A lone glutamate sits near one end of a largely nonpolar, mostly helical site on our target, the ribosomal processing cysteine protease Prp from Bacillota. The binder facing it is a 94-residue helical minibinder.

Target sequence: MTKITILRNSNDSIVEYEIKGHTDYDVFGKDILCASISILSQTALISLNEVCGIKRSNISYSIDDKKGYLKVSLPHGLPKAQREKADVVLETMLVGLRGLADIYPDYITLKYGEV

Starting binder sequence: HHNDLDDDVLKAFATMLYVVAKLLLKWLGDPGGKDGKELKDIEKSMEKGDYRKAAKRAARLAKRIARKLKKKGKMSDKTAKAFERNLDAMEKMV

This is the structural model for those sequences.
Amino acid sequence: MTKITILRNSNDSIVEYEIKGHTDYDVFGKDILCASISILSQTALISLNEVCGIKRSNISYSIDDKKGYLKVSLPHGLPKAQREKADVVLETMLVGLRGLADIYPDYITLKYGEV
Amino acid sequence: HHNDLDDDVLKAFATMLYVVAKLLLKWLGDPGGKDGKELKDIEKSMEKGDYRKAAKRAARLAKRIARKLKKKGKMSDKTAKAFERNLDAMEKMV
């Protein structure tokens, strides 16, 4: 089971996402569901720097591939232009994650919270 | 070994692969070229319910863009290899 947690701030913007655990849908290395989540969540992380212009040093992230763990947190007080681009990237990631979770509810849990 | 995946499953993978291709294309920075046209054609395929076609095309497009990002020095060799391996597996599975 993979547990995905999305945290939003008081402006309803995504400020953190966490991917925890493996789907265990298939054996490691053949798990298409696990690969899909990994590609989507890591592409979003890269895009926060390369597309949104947020400095890598200002993006807090932790990765543990063996445990199927990724956590990404954005800093407070982003410039408006960077915040707007990040909202597009992160909401687009969430579209993909929600689609997978809707089809595979036994393997993916999607939870929401506030900071 | 390609089982007939139902439309809901194919739609989910097509949507996810489309999102990946769209984000990689934004990173590449050339949305108006042949890659941008292909992304629009993939979207039209999804609108028509051709989810298997859309998924395969989106996986191939994402691989092509990842190679361009690597060639431009925007994506590391390690990252590009991981993306290509995973996207190739997905293309074969749908």

Every structure and binding effect described here is computed rather than measured.

That glutamate is target E50. Binder helix 1 runs along the site from target I103, past L40 and T43, to E50 and V51, while binder helix 4 lies against target I32, A35 and I39. Replacements are always in the binder. Each design is built on and compared with the working design, the best so far, which is initially the starting sequence.

## Design 1: F13V and L87A

F13, in helix 1, rests against target I32, L100 and Y104; L87, in helix 4, meets target I39. At first pass, the prediction is that F13V with L87A hurts binding badly. The binder has no reliable placement, and the pair is dropped. Both replacements shorten a hydrophobic side chain, so either may leave a gap.

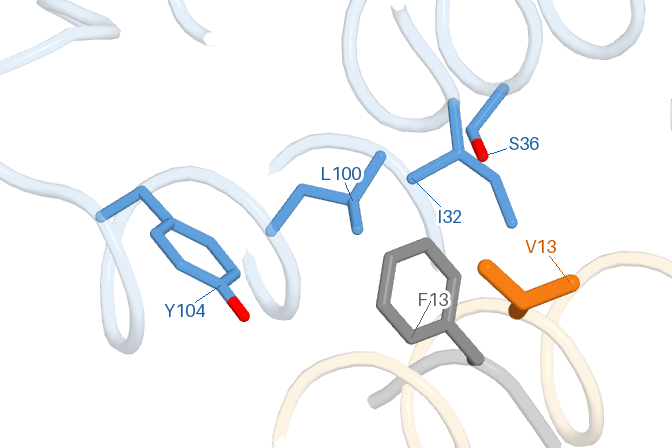
F13V beside target I32, S36, L100 and Y104, with the old side chain gray, the new one orange and target residues blue. Here and below, any dashes link polar atoms that lie close in one sampled model; the text counts only contacts that most of the models share.

## Design 2: A12P and V20L

Both positions lie in helix 1, A12 against target I103 and V20 against target I39 and L40. With A12P and V20L, predicted binding comes out far weaker than for the working design, and the binder's position is uncertain. Proline lacks the backbone NH that a helix needs, making it the natural suspect, though leucine could also crowd position 20.

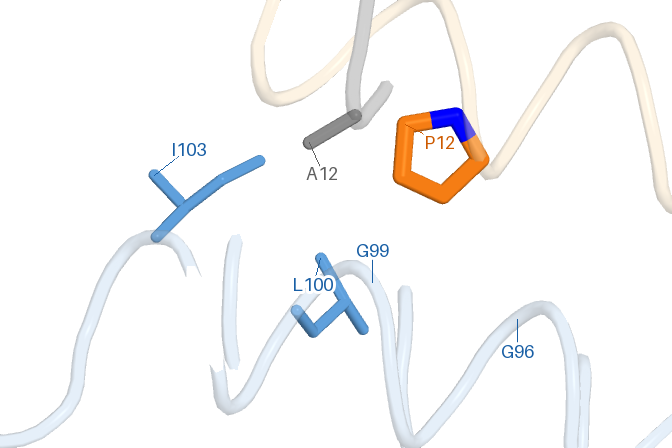
A12P with target G96, G99, L100 and I103.

## Design 3: A12T and M90Q

A12 touches target I103, while M90, in helix 4, spreads across target I32, A35, S36 and I39. The model suggests that A12T with M90Q strongly disfavors complex formation. No dependable arrangement emerges. Glutamine roughly matches methionine in length, but its amide may be costly to bury on this mostly nonpolar patch, and threonine suits a helix less well than alanine.

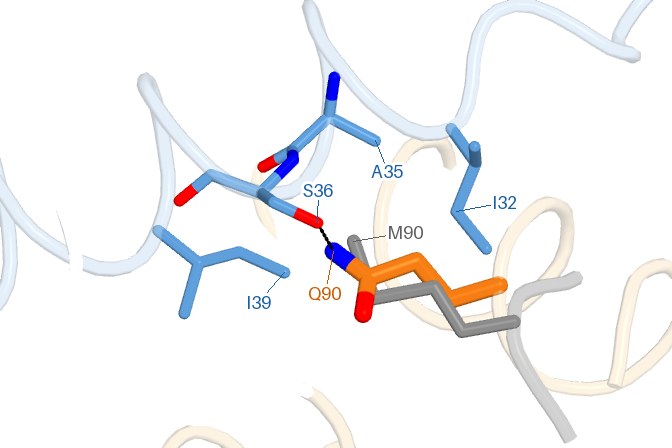
M90Q with target I32, A35, S36 and I39.

## Design 4: M16F and K26E

In helix 1, M16 lies against target S36 and K26 against target V51. In the presence of M16F and K26E, modelled binding appears diminished, and the placement is doubtful. A rigid ring may fit less easily than flexible methionine, or the new negative charge may be repelled by nearby target E50.

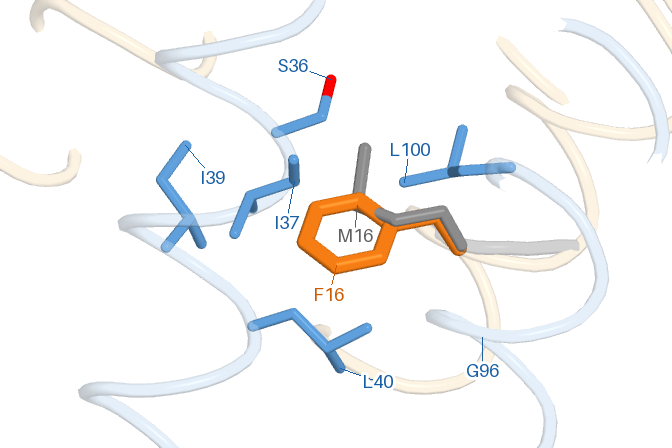
M16F, laid onto the earlier design's pose, with target S36, I39, L40, G96 and L100.

## Design 5: W27R and K74V

W27, in helix 1, covers target I46, E50 and V51 and hydrogen-bonds to E50. Binder K74 is a loop residue with no consistent partner. Predictions place W27R with K74V far below the working design, with no trustworthy geometry. Arginine could in principle pair with the glutamate, but it may cover the neighboring nonpolar side chains poorly. The lost lysine could also matter.

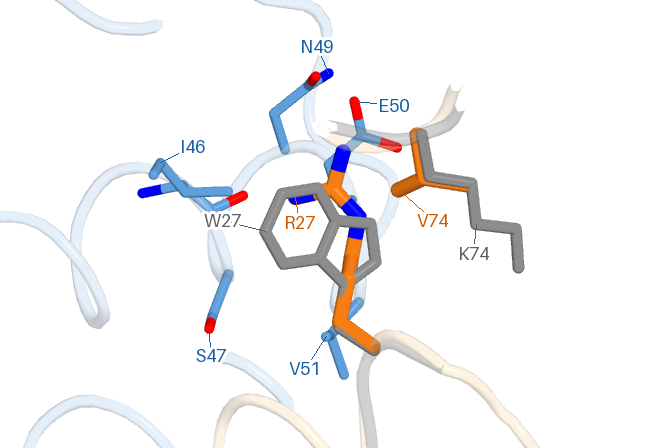
W27R and K74V, laid onto the earlier design's pose, with target I46, S47, N49, E50 and V51.

## Design 6: V20H and M90L

V20 touches target I39 and L40, and M90 reaches target I32, A35, S36 and I39. On a first look, V20H with M90L is predicted to hurt binding greatly. The complex is left poorly defined. A polar ring against two aliphatic side chains is a plausible cause, so we cannot conclude that the milder change to leucine is harmful.

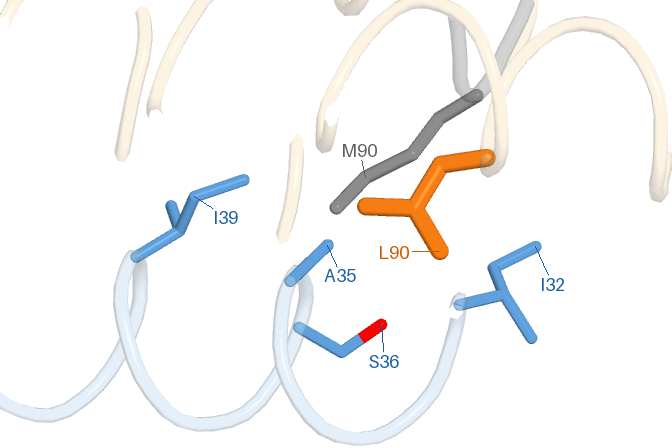
M90L with target I32, A35, S36 and I39.

## Design 7: A12S and L87R

A12 faces target I103, and L87 faces target I39. With A12S and L87R, computed binding is much weaker than for the working design, and no clear binding mode is found. Each replacement brings a polar group to an isoleucine, which offers no side-chain hydrogen bond in return. Arginine's charge is probably the greater burden.

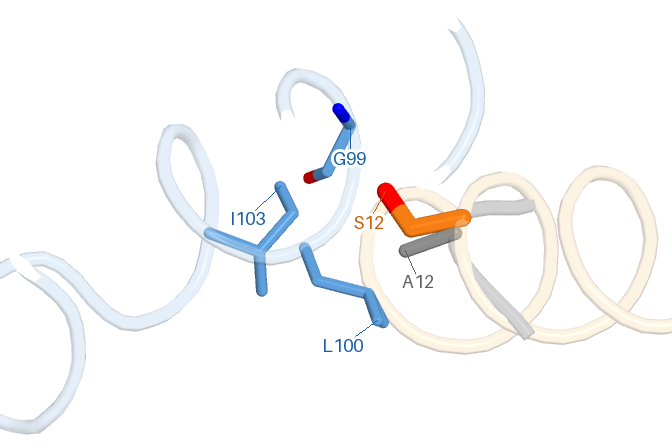
A12S, laid onto the earlier design's pose, with target G99, L100 and I103.

## Design 8: M16K and L24W

M16 contacts target S36; two turns along helix 1, L24 contacts target T43. Together, M16K and L24W are expected to work heavily against complex formation. The model cannot seat the binder with confidence. Lysine may bury a charge, and tryptophan may need more room than the middle of the interface allows.

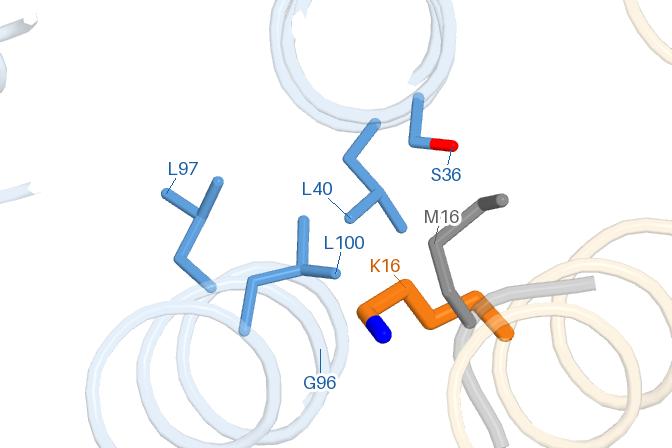
M16K with target S36, L40, G96, L97 and L100.

## Design 9: W27M and M90I

W27 lies over target I46, E50 and V51, with its hydrogen bond to E50, and M90 lies over target I32, A35, S36 and I39. In the presence of W27M and M90I, predicted binding appears enhanced. This becomes the working design.

M27 gives up the hydrogen bond but keeps tryptophan's neighbors and adds target T43 and S47. I90 retains only target A35 and S36. Elsewhere, binder M16 and F83 gain contact with target I39, and binder K74 reaches target E50. Perhaps the slimmer side chain at 27 and the shorter one at 90 let the helices settle closer, although we cannot divide the credit.

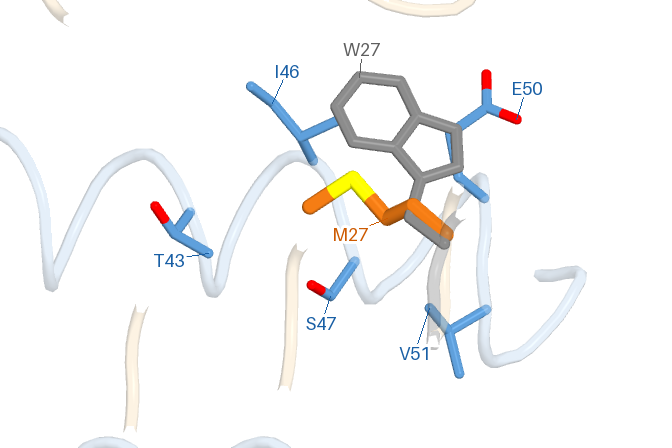
W27M with target T43, I46, S47, E50 and V51.

## Design 10: V19Y and I90Y

V19, in helix 1, meets target L40 and T92, while I90 meets target A35 and S36. The computed ranking puts V19Y with I90Y well below the working design, and the binder's orientation is unresolved. Two large rings replace compact side chains, and either could hold its helix away from the target.

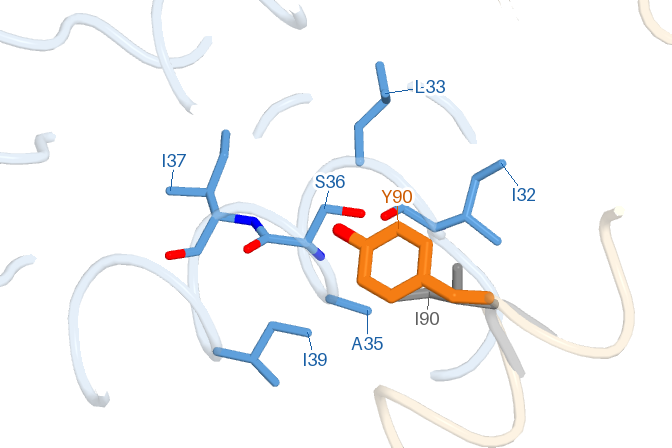
I90Y, laid onto the earlier design's pose, with target I32, L33, A35, S36, I37 and I39.

## Design 11: V19Q and A59L

V19 touches target L40 and T92; A59, in helix 3, makes no lasting contact with the target. A quick reading of the prediction is that V19Q with A59L severely hurts binding. No convincing complex results. Glutamine, like tyrosine, is larger and more polar than valine and may suit this spot poorly. Leucine could instead disturb the binder's own fold.

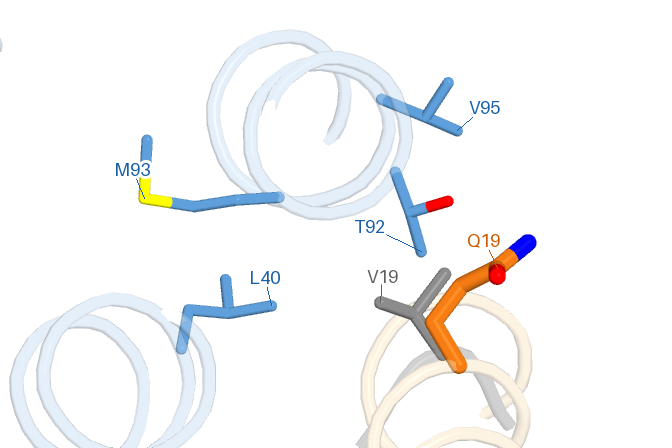
V19Q with target L40, T92, M93 and V95.

## Design 12: A82Q and M93F

Both binder positions are in helix 4, where A82 has no regular target partner and M93 touches target I32. With A82Q and M93F, predicted binding comes out far stronger than for the working design. Both replacements are carried forward.

F93 keeps target I32 and adds target V27, in a loop. Q82 only grazes target Q42 and D65, and binder H2 now rests on target F28. The ring plausibly covers more nonpolar surface at this end of the site, but the glutamine may contribute too.

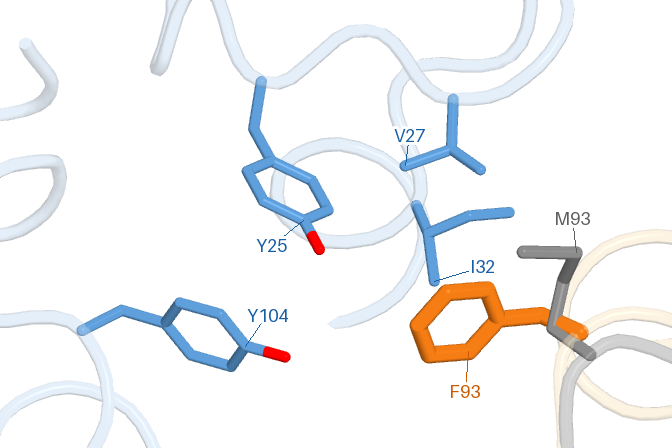
M93F with target Y25, V27, I32 and Y104.

## Design 13: M16N and I90H

M16 now lies across target S36, I39 and L40, and I90 against target A35 and S36. M16N with I90H is predicted to disfavor complex formation strongly, leaving the binder without an assured position. Both replacements put polar groups where nonpolar side chains sit against the target, so the cost of shedding water may go unrepaid.

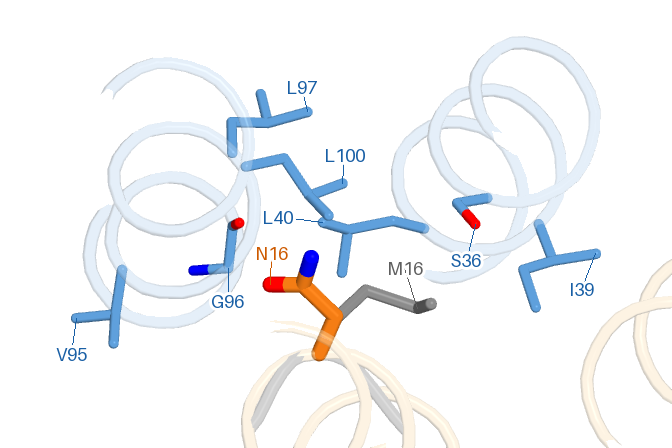
M16N, laid onto the earlier design's pose, with target S36, I39, L40, G96 and L100.

## Design 14: L17A and M27F

In helix 1, L17 only brushes target I39, whereas M27 touches target T43, I46, S47, E50 and V51. In the presence of L17A and M27F, modelled binding appears greatly diminished.

A17 has no persistent target contact, F27 keeps only target I46 and E50, and binder K74 loses target E50. As with tryptophan, a ring seems to follow this surface less closely than methionine. Trimming L17 may also weaken the binder's own packing.

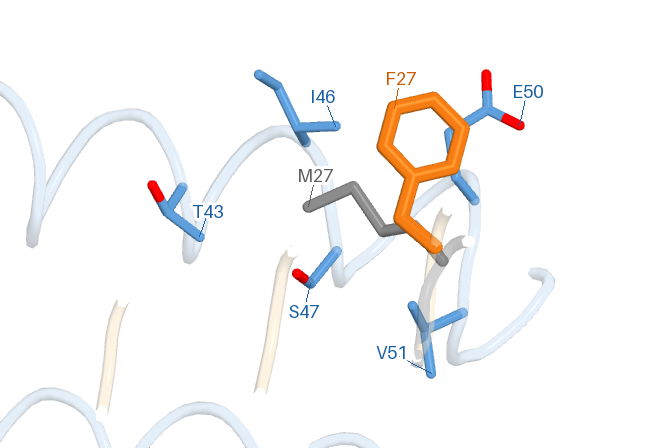
M27F with target T43, I46, S47, E50 and V51.

## Design 15: H2Y and T79L

H2, in the binder's N-terminal loop, leans on target F28, and T79, in helix 4, lightly touches target Q42 and I46. Predictions place H2Y with T79L about level with the working design, which is retained.

Y2 still meets target F28, and L79 makes fuller contact with target Q42 and I46. The added contact brings no evident gain, perhaps because it lies at the rim.

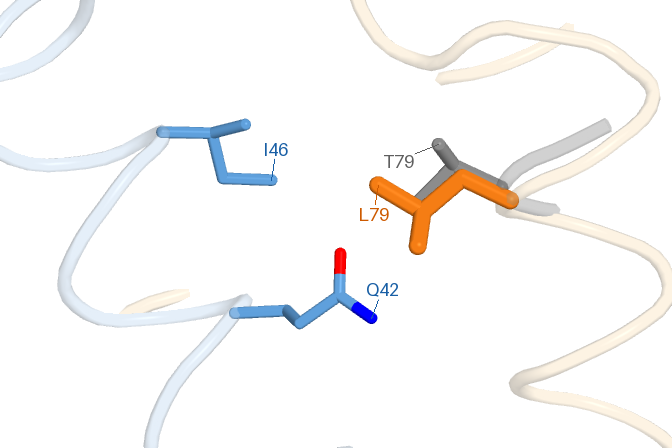
T79L with target Q42 and I46.

## Design 16: H2Q and F93Y

H2 contacts target F28, and F93 contacts target V27 and I32. At first pass, H2Q with F93Y seems neutral for predicted binding, so the working design stands.

Q2 lets go of the target, while Y93 keeps phenylalanine's contacts and hydrogen-bonds to target Y104. A loss and a gain may cancel, or neither may matter much.

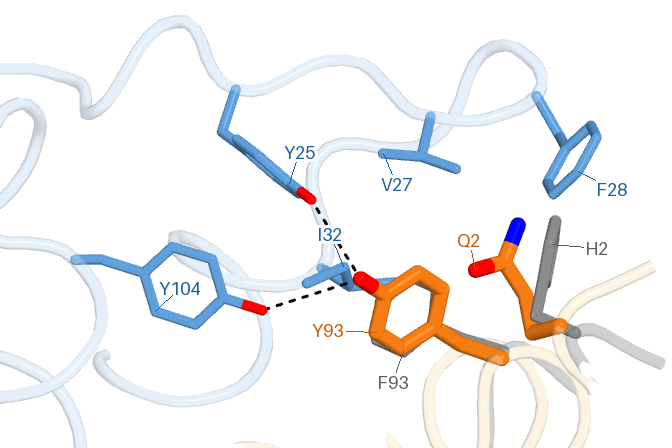
F93Y and H2Q with target Y25, V27, F28, I32 and Y104.

## Design 17: D8E and F13Q

D8, early in helix 1, now only skims target I103, while F13 sits among target I32, L100 and Y104. With D8E and F13Q, computed binding comes out far weaker than for the working design.

E8 remains marginal, and Q13 trades the ring's contacts for a hydrogen bond to target S36. Binder A12 gains contact with target I103, but binder H2 loses target F28. As in design 1, removing the ring is a likely cause, and a hydrogen bond appears to be poor compensation.

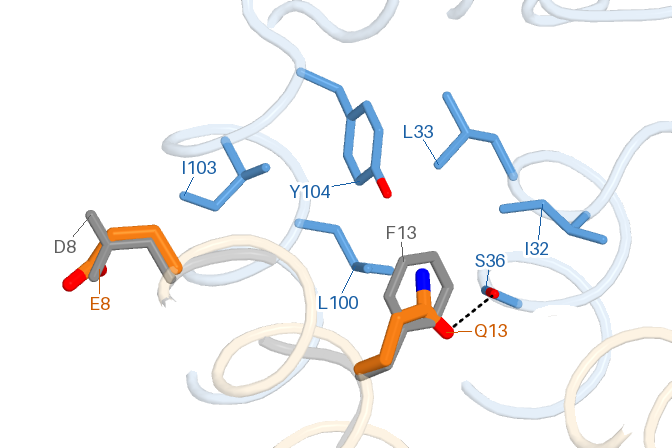
F13Q and D8E with target I32, L33, S36, L100, I103 and Y104.

## Design 18: V9T and I65L

V9, in helix 1, makes glancing contact with target I103 and Y104; I65, in helix 3, has no stable target contact. The model suggests that V9T with I65L favors complex formation, and both are kept.

T9 sits more firmly against target I103 and Y104, L65 still has no target partner, and binder K74 forms a salt bridge with target E50. Threonine has valine's shape and may suit a partly exposed edge, while leucine may adjust the fold. The contacts do not explain the distant salt bridge.

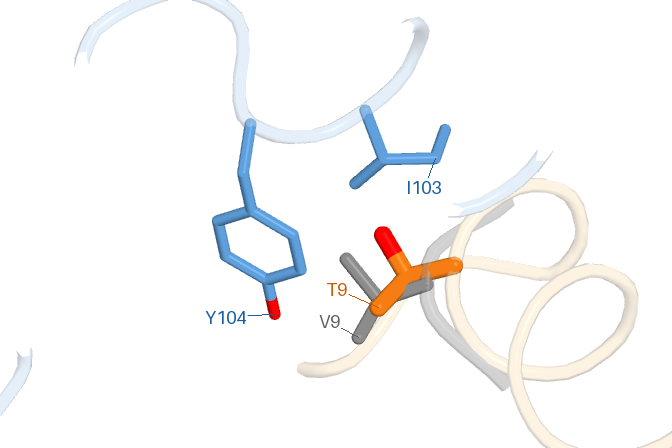
V9T with target I103 and Y104.

## What the target asks of a binder

Design 18 is the best overall, carrying V9T, W27M, I65L, A82Q, M90I and M93F. It is predicted to bind far better than the start, with a confidently modelled interface.

Final binder sequence: HHNDLDDDTLKAFATMLYVVAKLLLKMLGDPGGKDGKELKDIEKSMEKGDYRKAAKRAARLAKRLARKLKKKGKMSDKTAKQFERNLDAIEKFV

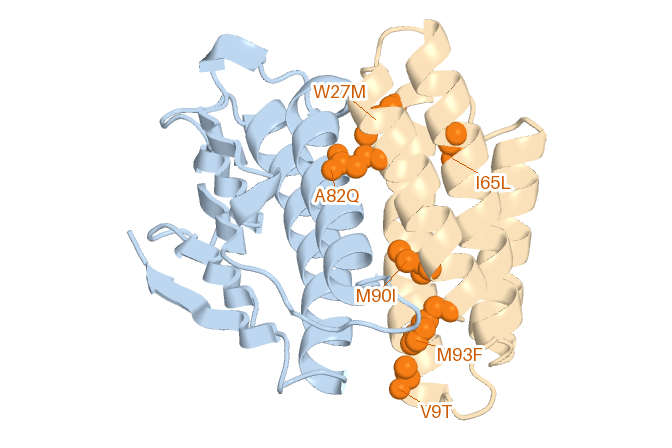
The final complex, with the target pale blue, the binder pale orange and side chains that differ from the start as orange spheres.

The predictions favor a largely nonpolar face across two binder helices, though paired replacements make each preference an inference. On helix 1, they favor a small A12, aromatic F13 against target I32, L100 and Y104, flexible M16, and compact V19 and V20 around target L40. L23 and L24 cover target T43, and methionine suits position 27, beside target I46, S47 and E50.

On helix 4, F83 and L87 meet target I39, compact I90 meets target A35 and S36, and phenylalanine or tyrosine at 93 reaches target V27 and I32. Polar side chains fit at the edges: binder T9 lies by target Y104, and binder K74 and K78 form salt bridges with target E50 and D65, respectively.

The predictions argue against proline within helix 1, polar or charged replacements at binder positions 13, 16, 19, 20, 87 and 90, and bulky rings at 16, 19, 24, 27 and 90. They give little reason to trade well-fitted nonpolar contact for a single hydrogen bond.